User: One arginine seems to give this site its character: a positive charge on a helix, with methionines close by. Which protein is it on, and what is the starting binder?

The target, a hemoglobin-like flavoprotein from Chromatiaceae: MTSDDIALVRTSWAQLQPQAEQVGAALYQRMFNDHPELRRLFKGEMDEQAHKLMRMVNRTVDTLDDLTSLNRVIIMMGARHSGYGVEDEDYPKMRNALVATLDTHLGSEFTPETRSAWISVYGELAELMMEGAAS
The starting nanobody: QVQLVESGGGLVQAGGSLRLSCAASGYISDDWAIGWYRQAPGKERELVAGIWLGDGVTYYADSVKGRFTISRDNAKNTVYLQMNSLKPEDTAVYYCAANDFDYTIRFYWGQGTQVTVSS

Computed backbone of the complex, before any changes:
């Protein structure tokens, strides 16, 4: 990922912060509509899970300027999520739901450049998640 | 504030064993992970093994898988690294680190303990 990618992700995410709970709910709804099998990975109350997910996304985006620390955490997170039953094929499903949800909520602010930045950042982090899961 | 103290390092012959301890003080919750990292001269600090405190999920680097075991003492705030079948390439300073993703991505590092494996 480039410094331009990081800036686009951080700027677009900052626009969504005031509605993070709504975005989280929309993300889960889209994931489960498009891929009902993903329900196996989520336990407990949906609004509580959406809140935790949005906090995780926020922390990840905030840490994009310290990739050494982020990479260490993401590898450990990958191991944990593999223990929950996340498989490598689930990451593209979740990526697609995330990107579609961002598109809906950002509208015209979700430019082709911003979309490409999110895909690039997500892709690199997903590779680290899968590295943690394989070990 | 979290503080970590490592112990158990030393000099050992190849094929030998050592047990490292990481004693944690301060607030630690189930959403925290504790990891063992090592740094050989001229190399970057690498994650060797880790454990999530809430669900006990572990991680092992390929280079140590099957030889090292990370565990936690239920009665103490202490995490252990049992290192078996040690090789000269395991020689490094071993650091314990704790992190909490939910609040900050901040690592609390111990002082390090030297492990030297002679051939």
């Amino acid at each position: 990922m480039t410094s331009d990618d990081i800036a686009l992700v951080r700027t677009s995410w900052a626009q969504l912060q005031p509605q993070a709970e709504q975005v989280g709910a929309a993300l889960y709804q889209r994931m489960f509509n498009d891929h009902p099998e993903l329900r196996r990975l989520f336990k407990g109350e949906m609004d509580e899970q959406a809140h935790k997910l949005m906090r995780m996304v926020n922390r990840t985006v905030d840490t994009l300027d310290d990739l050494t620390s982020l990479n260490r955490v993401i590898i450990m997170m990958g191991a944990r999520h593999s223990g929950y039953g996340v498989e490598d094929e689930d990451y593209p499903k979740m990526r697609n739901a995330l990107v579609a949800t961002l598109d809906t909520h950002l509208g015209s602010e979700f430019t082709p450049e911003t979309r490409s930045a999110w895909i690039s950042v997500y892709g690199e982090l997903a590779e680290l998640m899968m590295e943690g899961a394989a070990s | 504030q979290v503080q970590l103290v490592e112990s158990g390092g030393g000099l050992v012959q190849a094929g030998g064993s050592l047990r490292l301890s990481c004693a944690a003080s301060g607030y630690i919750s189930d959403d925290w992970a504790i990891g063992w990292y090592r740094q050989a001269p001229g190399k970057e600090r690498e994650l060797v093994a880790g454990i999530w405190l809430g669900d006990g999920v572990t991680y092992y680097a390929d280079s140590v898988k099957g030889r090292f075991t990370i565990s936690r003492d239920n009665a103490k705030n202490t995490v252990y690294l049992q290192m078996n079948s040690l090789k000269p390439e395991d020689t490094a300073v071993y650091y314990c680190a704790a992190n909490d993703f939910d609040y900050t991505i901040r690592f609390y590092w111990g002082q390090g303990t030297q492990v030297t494996v002679s051939s």

Advisor: That arginine is the target's Arg80. Around it lie Met76, Met77, Ala79 and Tyr84, with Val73 and Arg72 further along and Ser135 at the chain's end. In the starting model, the binder's Asp55 (CDR2) forms a salt bridge with Arg80 and hydrogen-bonds to Tyr84, while Trp52 (CDR2) covers Met76, Met77 and Arg80. CDR3 reaches the Val73 side through Phe101, Ile105 and Phe107. Nothing here was tested at the bench; the structures and every effect on binding are a model's predictions. Binder residues are counted straight along the chain.

User: Start with D31S/F107I, one swap in CDR1 and one in CDR3. What is the expected binding outcome relative to the parent?

Advisor: Likely impaired, so the parent stays. Phe107 packs against the target's Ser69, Arg72 and Val73; Ile107 keeps only the last two. Residue 31 just grazes Arg80 either way. The backbone hydrogen bond from the binder's Tyr103 to Arg59 also disappears. A smaller side chain without a ring probably fills this spot less well, though the mutant can't separate the two swaps.

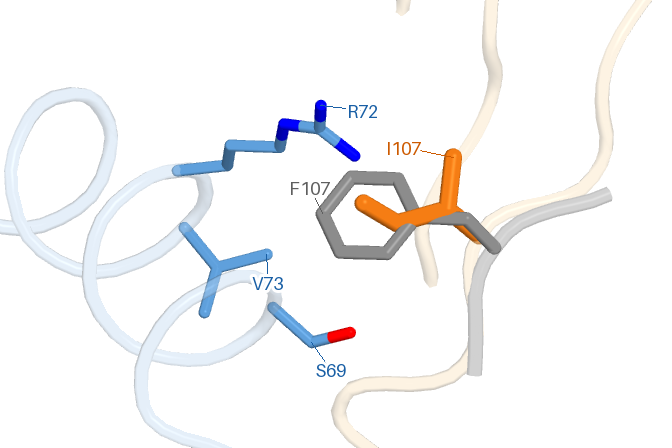
F107I in close-up, with the old side chain gray, the new one orange and target residues Ser69, Arg72 and Val73 blue. Here and below, any dashes link polar atoms that lie close in one sampled model; a bond that most other predictions lack is treated as absent in the text.

User: Next, A33Y/D55T, in CDR1 and CDR2. Does the binder hold onto the target any differently?

Advisor: Yes, it is predicted to lose hold, and by a large margin; the parent stays. Asp55 is the partner of Arg80 and Tyr84, and Ala33 sits lightly by Met76. With both changed, the model gives no reliable placement, so there are no new contacts to read. Threonine carries no charge to pair with Arg80, which may be much of the problem, but the bulky Tyr33 could contribute too.

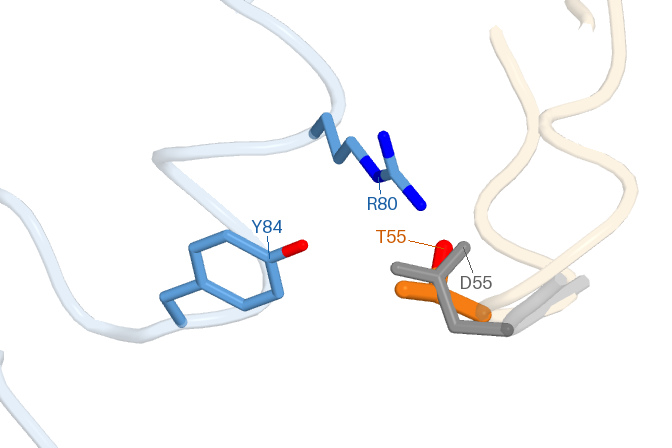
D55T laid onto the earlier design's pose, beside target residues Arg80 and Tyr84.

User: D30E/F107W goes back to position 107 and adds a CDR1 swap. Affinity-enhancing, reducing or neutral?

Advisor: Affinity-reducing, by prediction, and the parent is unchanged. Trp107 loses the packing on Arg72 and Val73 and only grazes Ser69. Tyr103's backbone hydrogen bond to Arg59 goes as well. Residue 30 lightly touches Arg80 before and after. Tryptophan is perhaps too large for the space phenylalanine fills, but D30E came along with it.

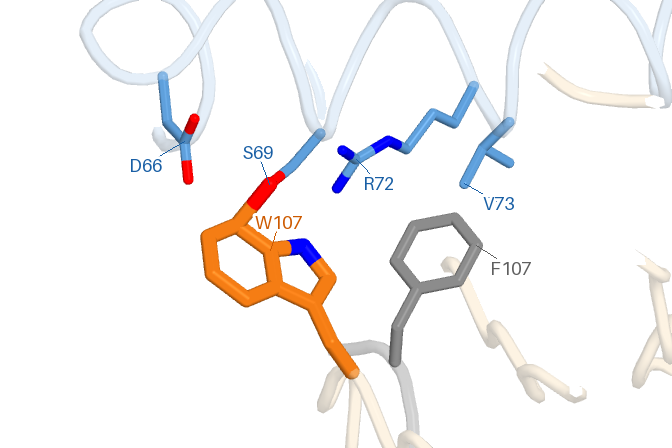
F107W in close-up, with target residues Asp66, Ser69, Arg72 and Val73.

User: Y59L/D102Q pairs a CDR2 swap with a CDR3 one. True or false: the binder no longer binds the target as well as the parent?

Advisor: True, as modelled: it binds less well, and the parent stays. Leu59 still packs on Ile75, Met76 and Ser135, exchanging Gly132 for Ala79. The clearer losses are elsewhere: the backbone hydrogen bonds from residue 102 to Arg55 and from Tyr103 to Arg59, plus Leu47's packing on Met76. The fading backbone bonds may matter more than the leucine, but the mutant doesn't settle it.

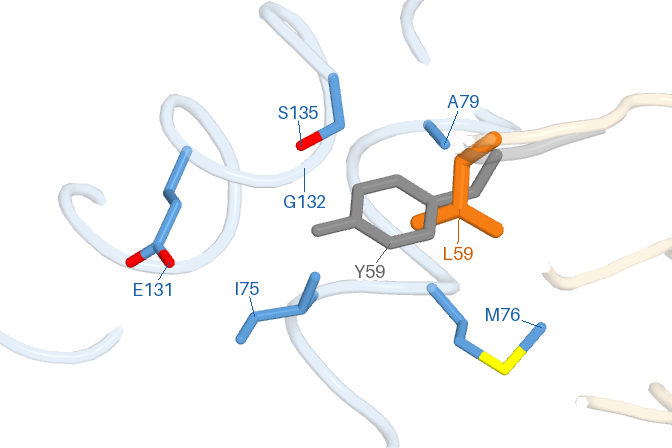
Y59L in close-up, with target residues Ile75, Met76, Ala79, Glu131, Gly132 and Ser135.

User: Now W52Y/T58D, both in CDR2. What is expected relative to the parent?

Advisor: Binding is likely badly impaired, and the parent stays. Trp52 packs on Met76, Met77 and Arg80, and its side chain hydrogen-bonds to the backbone of Met76. Thr58 merely brushes Ala79. The mutant has no dependable pose. Tyrosine is aromatic but smaller, so it may not cover the same surface; the new charge at 58 is a second suspect.

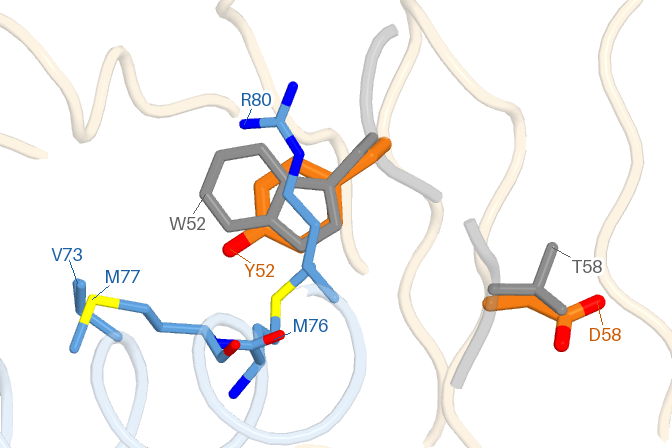
W52Y and T58D in close-up, with target residues Val73, Met76, Met77 and Arg80.

User: D55E/F101Y keeps the acid in CDR2 and adds a hydroxyl in CDR3. Does the binder hold on any differently?

Advisor: Yes, it is predicted to hold on better, and both swaps carry forward into a new parent. Glu55 keeps the salt bridge with Arg80 and the hydrogen bond to Tyr84, and now packs on Tyr84 too. Residue 101 trades Met56 and Thr60 for Met77, keeps Val73, and gains a backbone hydrogen bond to Arg59. Asp31 also forms a salt bridge with Arg80, and Tyr60 a backbone hydrogen bond to Ser135. Glutamate's extra length plausibly helps it reach Tyr84, but credit can't be divided between the swaps.

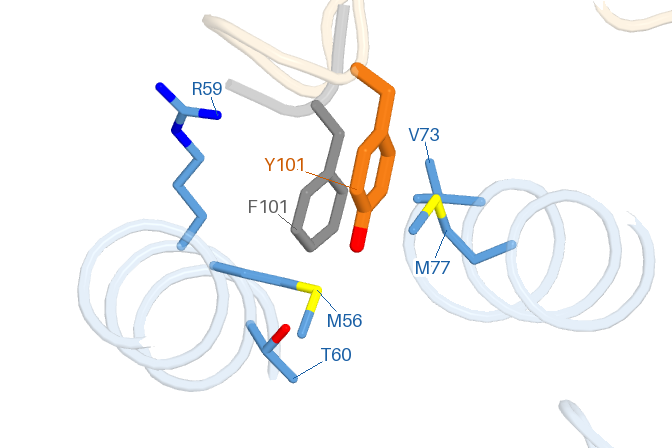
F101Y in close-up, with target residues Met56, Arg59, Thr60, Val73 and Met77.

User: On that parent, how would you categorise N99G/Y103K, two CDR3 swaps?

Advisor: Affinity-neutral, by prediction; the parent stays. Asn99 only skims Val73, and Gly99 has no steady contact at all. Lys103 loses the backbone hydrogen bond to Arg59, and Trp52 stops packing on Met77. Those losses would suggest some harm, so the contacts don't fully explain the level result.

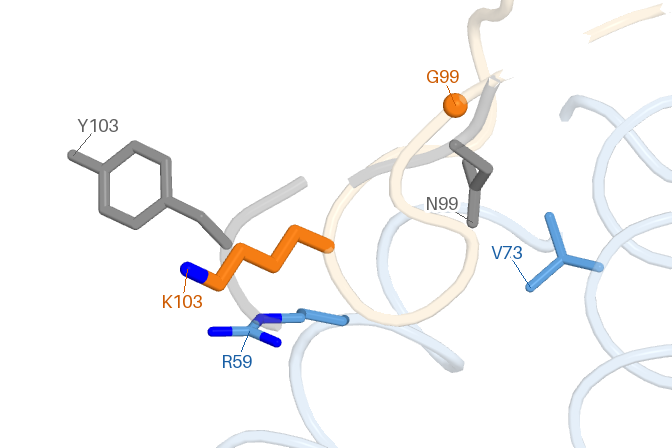
Y103K and N99G in close-up, with target residues Arg59 and Val73.

User: W52R changes the CDR2 tryptophan alone. True or false: it no longer binds as well as the parent?

Advisor: True, and the predicted drop is large, so the parent stays. Trp52's packing on Met76, Met77 and Arg80 and its hydrogen bond to Met76's backbone have no replacement, because the mutant yields no trustworthy pose. Arginine brings a positive charge close to Arg80, a likely source of repulsion, and gives up the aromatic surface. With only one swap, the loss belongs to position 52.

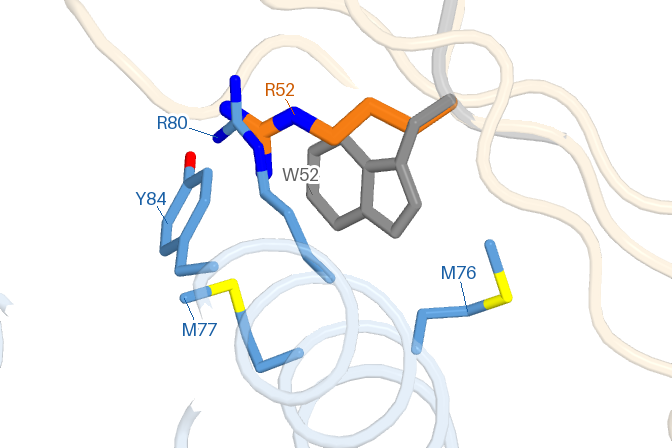
W52R laid onto the earlier design's pose, with target residues Met76, Met77, Arg80 and Tyr84.

User: T58S is a small, single swap in CDR2. What is its expected outcome?

Advisor: Likely comparable to the parent, which stays. Threonine and serine both just brush Ala79 and Ser135. Serine is only slightly smaller and keeps the hydroxyl, so little would be expected to change at such a lightly used position.

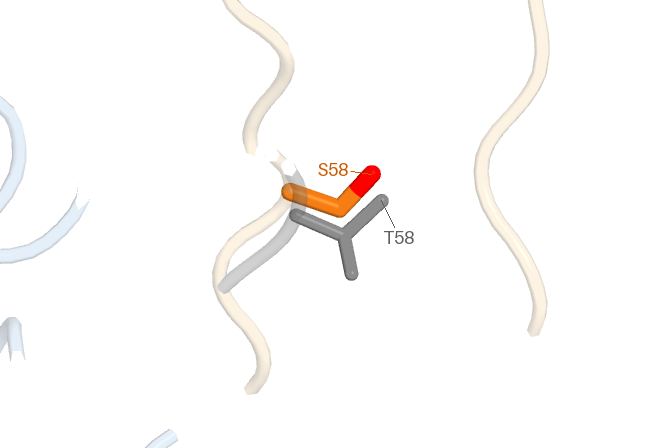
T58S in close-up, where no target residue lies near enough to be drawn.

User: I34M/I105F: one swap in CDR1, one in CDR3. Does the binder hold on any differently?

Advisor: Yes, it should hold on better according to the model, and both swaps enter the new parent. Ile105 packs on Thr63 and Val73; Phe105 keeps those and adds Met56, Arg59, Thr60 and Met77. Tyr101's side chain also gains a hydrogen bond to Val73's backbone. Against that, Trp52 loses Met77 and Glu55 loses its packing on Tyr84. Residue 34 has no steady target contact in either version, so the larger, aromatic Phe105 is the likelier source of the gain, though this isn't isolated.

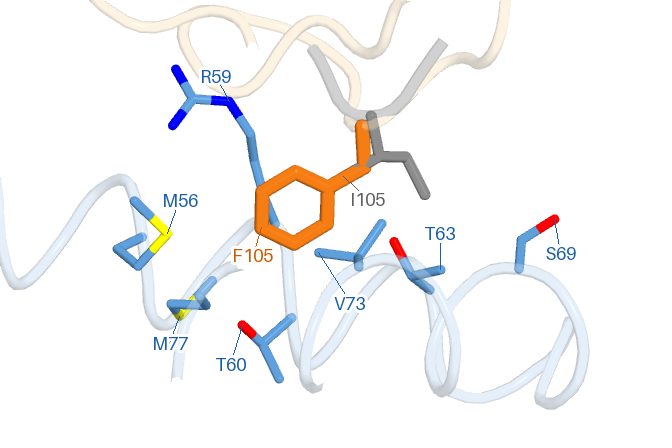
I105F in close-up, with target residues Met56, Arg59, Thr60, Thr63, Ser69, Val73 and Met77.

User: Y59G/F107W strips a CDR2 side chain and tries tryptophan at 107 again. Which category?

Advisor: Affinity-reducing, with a large predicted loss; the parent stays. Tyr59 packs on Ile75, Met76, Gly132 and Ser135, and Phe107 on Ser69, Arg72 and Val73. Neither replacement can be placed with confidence. Glycine has no side chain to cover Tyr59's patch, which probably hurts, but Trp107 may share the blame.

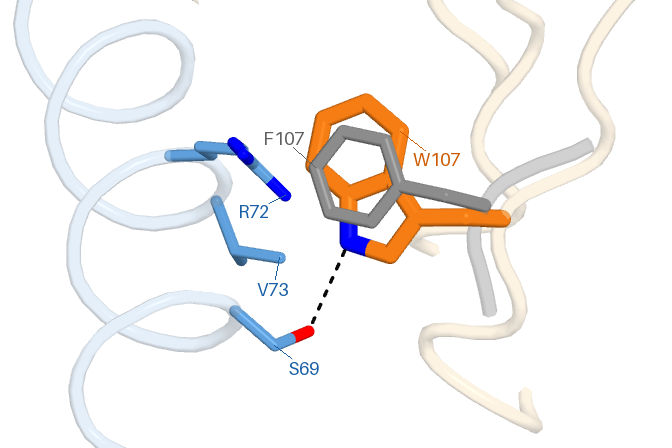
F107W in close-up on the newer parent, with target residues Ser69, Arg72 and Val73.

User: Y101T/D102G changes two neighbours in CDR3. True or false: it no longer binds as well as the parent?

Advisor: True; weaker binding is predicted, and the parent stays. Thr101 still packs on Val73 but loses Met77 and the hydrogen bond to Val73's backbone. Residue 102 gives up its backbone hydrogen bond to Arg59 and only grazes Arg55. Glu55 regains Tyr84, and Tyr103 packs on Arg55, without rescuing the prediction. Threonine's smaller, non-aromatic side chain probably covers less, though D102G may also contribute.

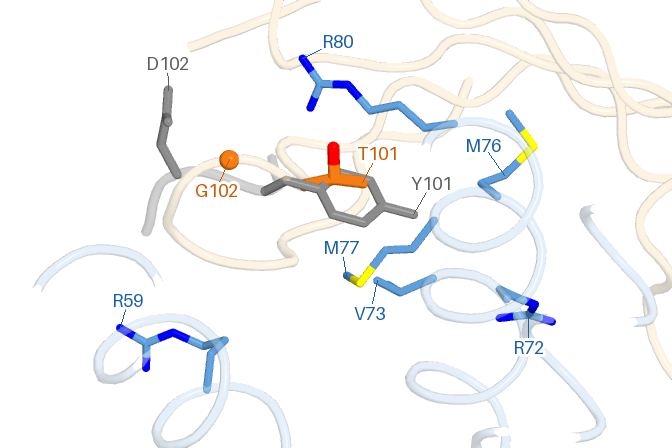
Y101T and D102G in close-up, with target residues Arg59, Arg72, Val73, Met76, Met77 and Arg80.

User: I51M/N99D puts a negative charge in CDR3, near Arg72, along with a CDR2 swap. What is expected?

Advisor: Likely impaired relative to the parent, which stays. Asp99 does form a salt bridge with Arg72, and Asp31 pairs with the target's Lys52. But Phe107 no longer packs on Arg72, and Leu47 shifts from Met76 to Arg72. Residue 51 lightly touches Met76 throughout. The new charge pairs may not repay the disturbed packing, but the contacts leave the cause uncertain.

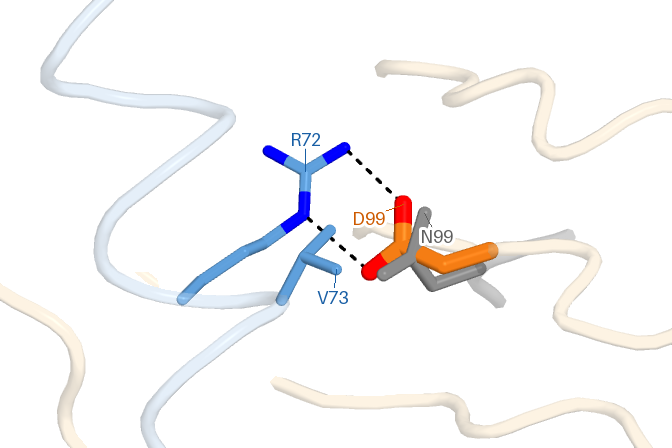
N99D in close-up, with target residues Arg72 and Val73.

User: V57I is a single CDR2 swap that adds a little bulk. Does the binder hold on any differently?

Advisor: Yes, a better hold is predicted, and Ile57 joins the new parent. Val57 packs on Ala79; Ile57 packs on Arg80 and Gly83 instead, and Glu55 regains its packing on Tyr84. The slightly larger greasy side chain probably reaches more of this helix. As the only change, V57I earns the predicted gain outright.

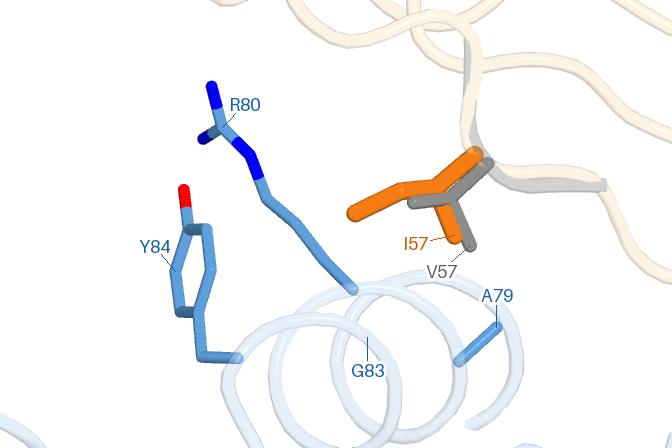
V57I in close-up, with target residues Ala79, Arg80, Gly83 and Tyr84.

User: G54E/T104N places another acid beside Glu55, plus a CDR3 swap. Which category?

Advisor: Affinity-neutral, as computed; the parent stays. Gly54 has no steady contact, whereas Glu54 forms a salt bridge with Arg80. Residue 104 skims Arg59 either way, and Phe105 loses Thr60. Arg80 already has acidic partners, so one more may add little.

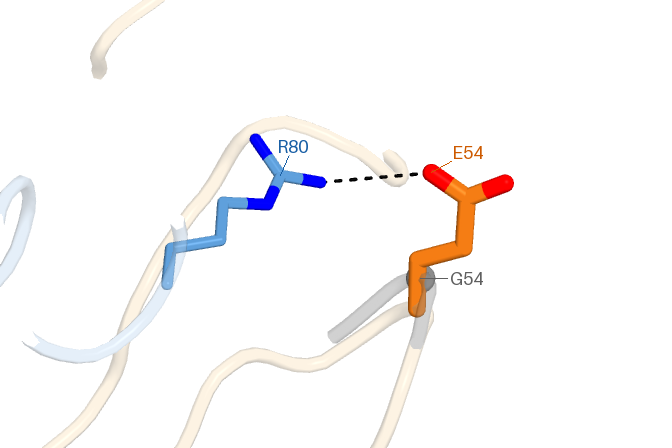
G54E in close-up, with target residue Arg80.

User: Last, Y103E, alone in CDR3. True or false: it no longer binds as well as the parent?

Advisor: False; it is predicted to bind just as well, and the parent stays. Residue 103 keeps its backbone hydrogen bond to Arg59, and Tyr101 gains one there too. Since the contact at 103 comes from the backbone, the identity of the side chain probably matters little.

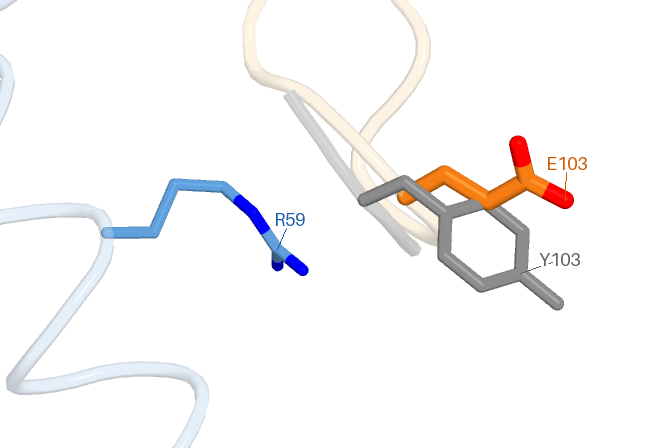
Y103E in close-up, with target residue Arg59.

User: So where does that leave the best design?

Advisor: It is the parent from V57I, carrying I34M, D55E, V57I, F101Y and I105F, and it is predicted to bind far better than the start.

The final nanobody: QVQLVESGGGLVQAGGSLRLSCAASGYISDDWAMGWYRQAPGKERELVAGIWLGEGITYYADSVKGRFTISRDNAKNTVYLQMNSLKPEDTAVYYCAANDYDYTFRFYWGQGTQVTVSS

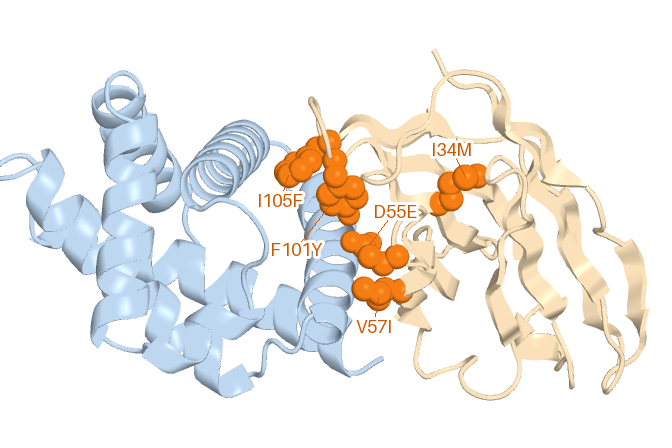
The whole final complex, target pale blue and binder pale orange, with the side chains that differ from the start as orange spheres.

User: What does this target want from a binder?

Advisor: The predictions favor an acid at 55 for Arg80 and Tyr84. Glutamate arrived in an improved pair, while uncharged threonine appeared in a far weaker one. Beside it, keep Trp52 over Met76 and Arg80: arginine alone is predicted to be very costly, and tyrosine failed in company. Isoleucine at 57 is the cleanest gain, a greasy side chain against Arg80 and Gly83.

Tyr59 looks worth keeping for the patch from Ile75 to Ser135, although both of its replacements were tested with partners. In CDR3, large aromatics suit the surface around Val73 and Met77: Tyr101, and Phe105, which also reaches Met56 and Thr60. Phe107 seems to fit best as it is, since isoleucine and tryptophan both came with predicted losses, always alongside another swap.

Positions 58 and 103 look more forgiving: serine at 58 and glutamate at 103 change little on their own. Avoid a positive charge near Arg80, and don't count on extra salt bridges: Glu54 brought no predicted gain, and Asp99 came in a weaker mutant. Here, packing matters alongside charge.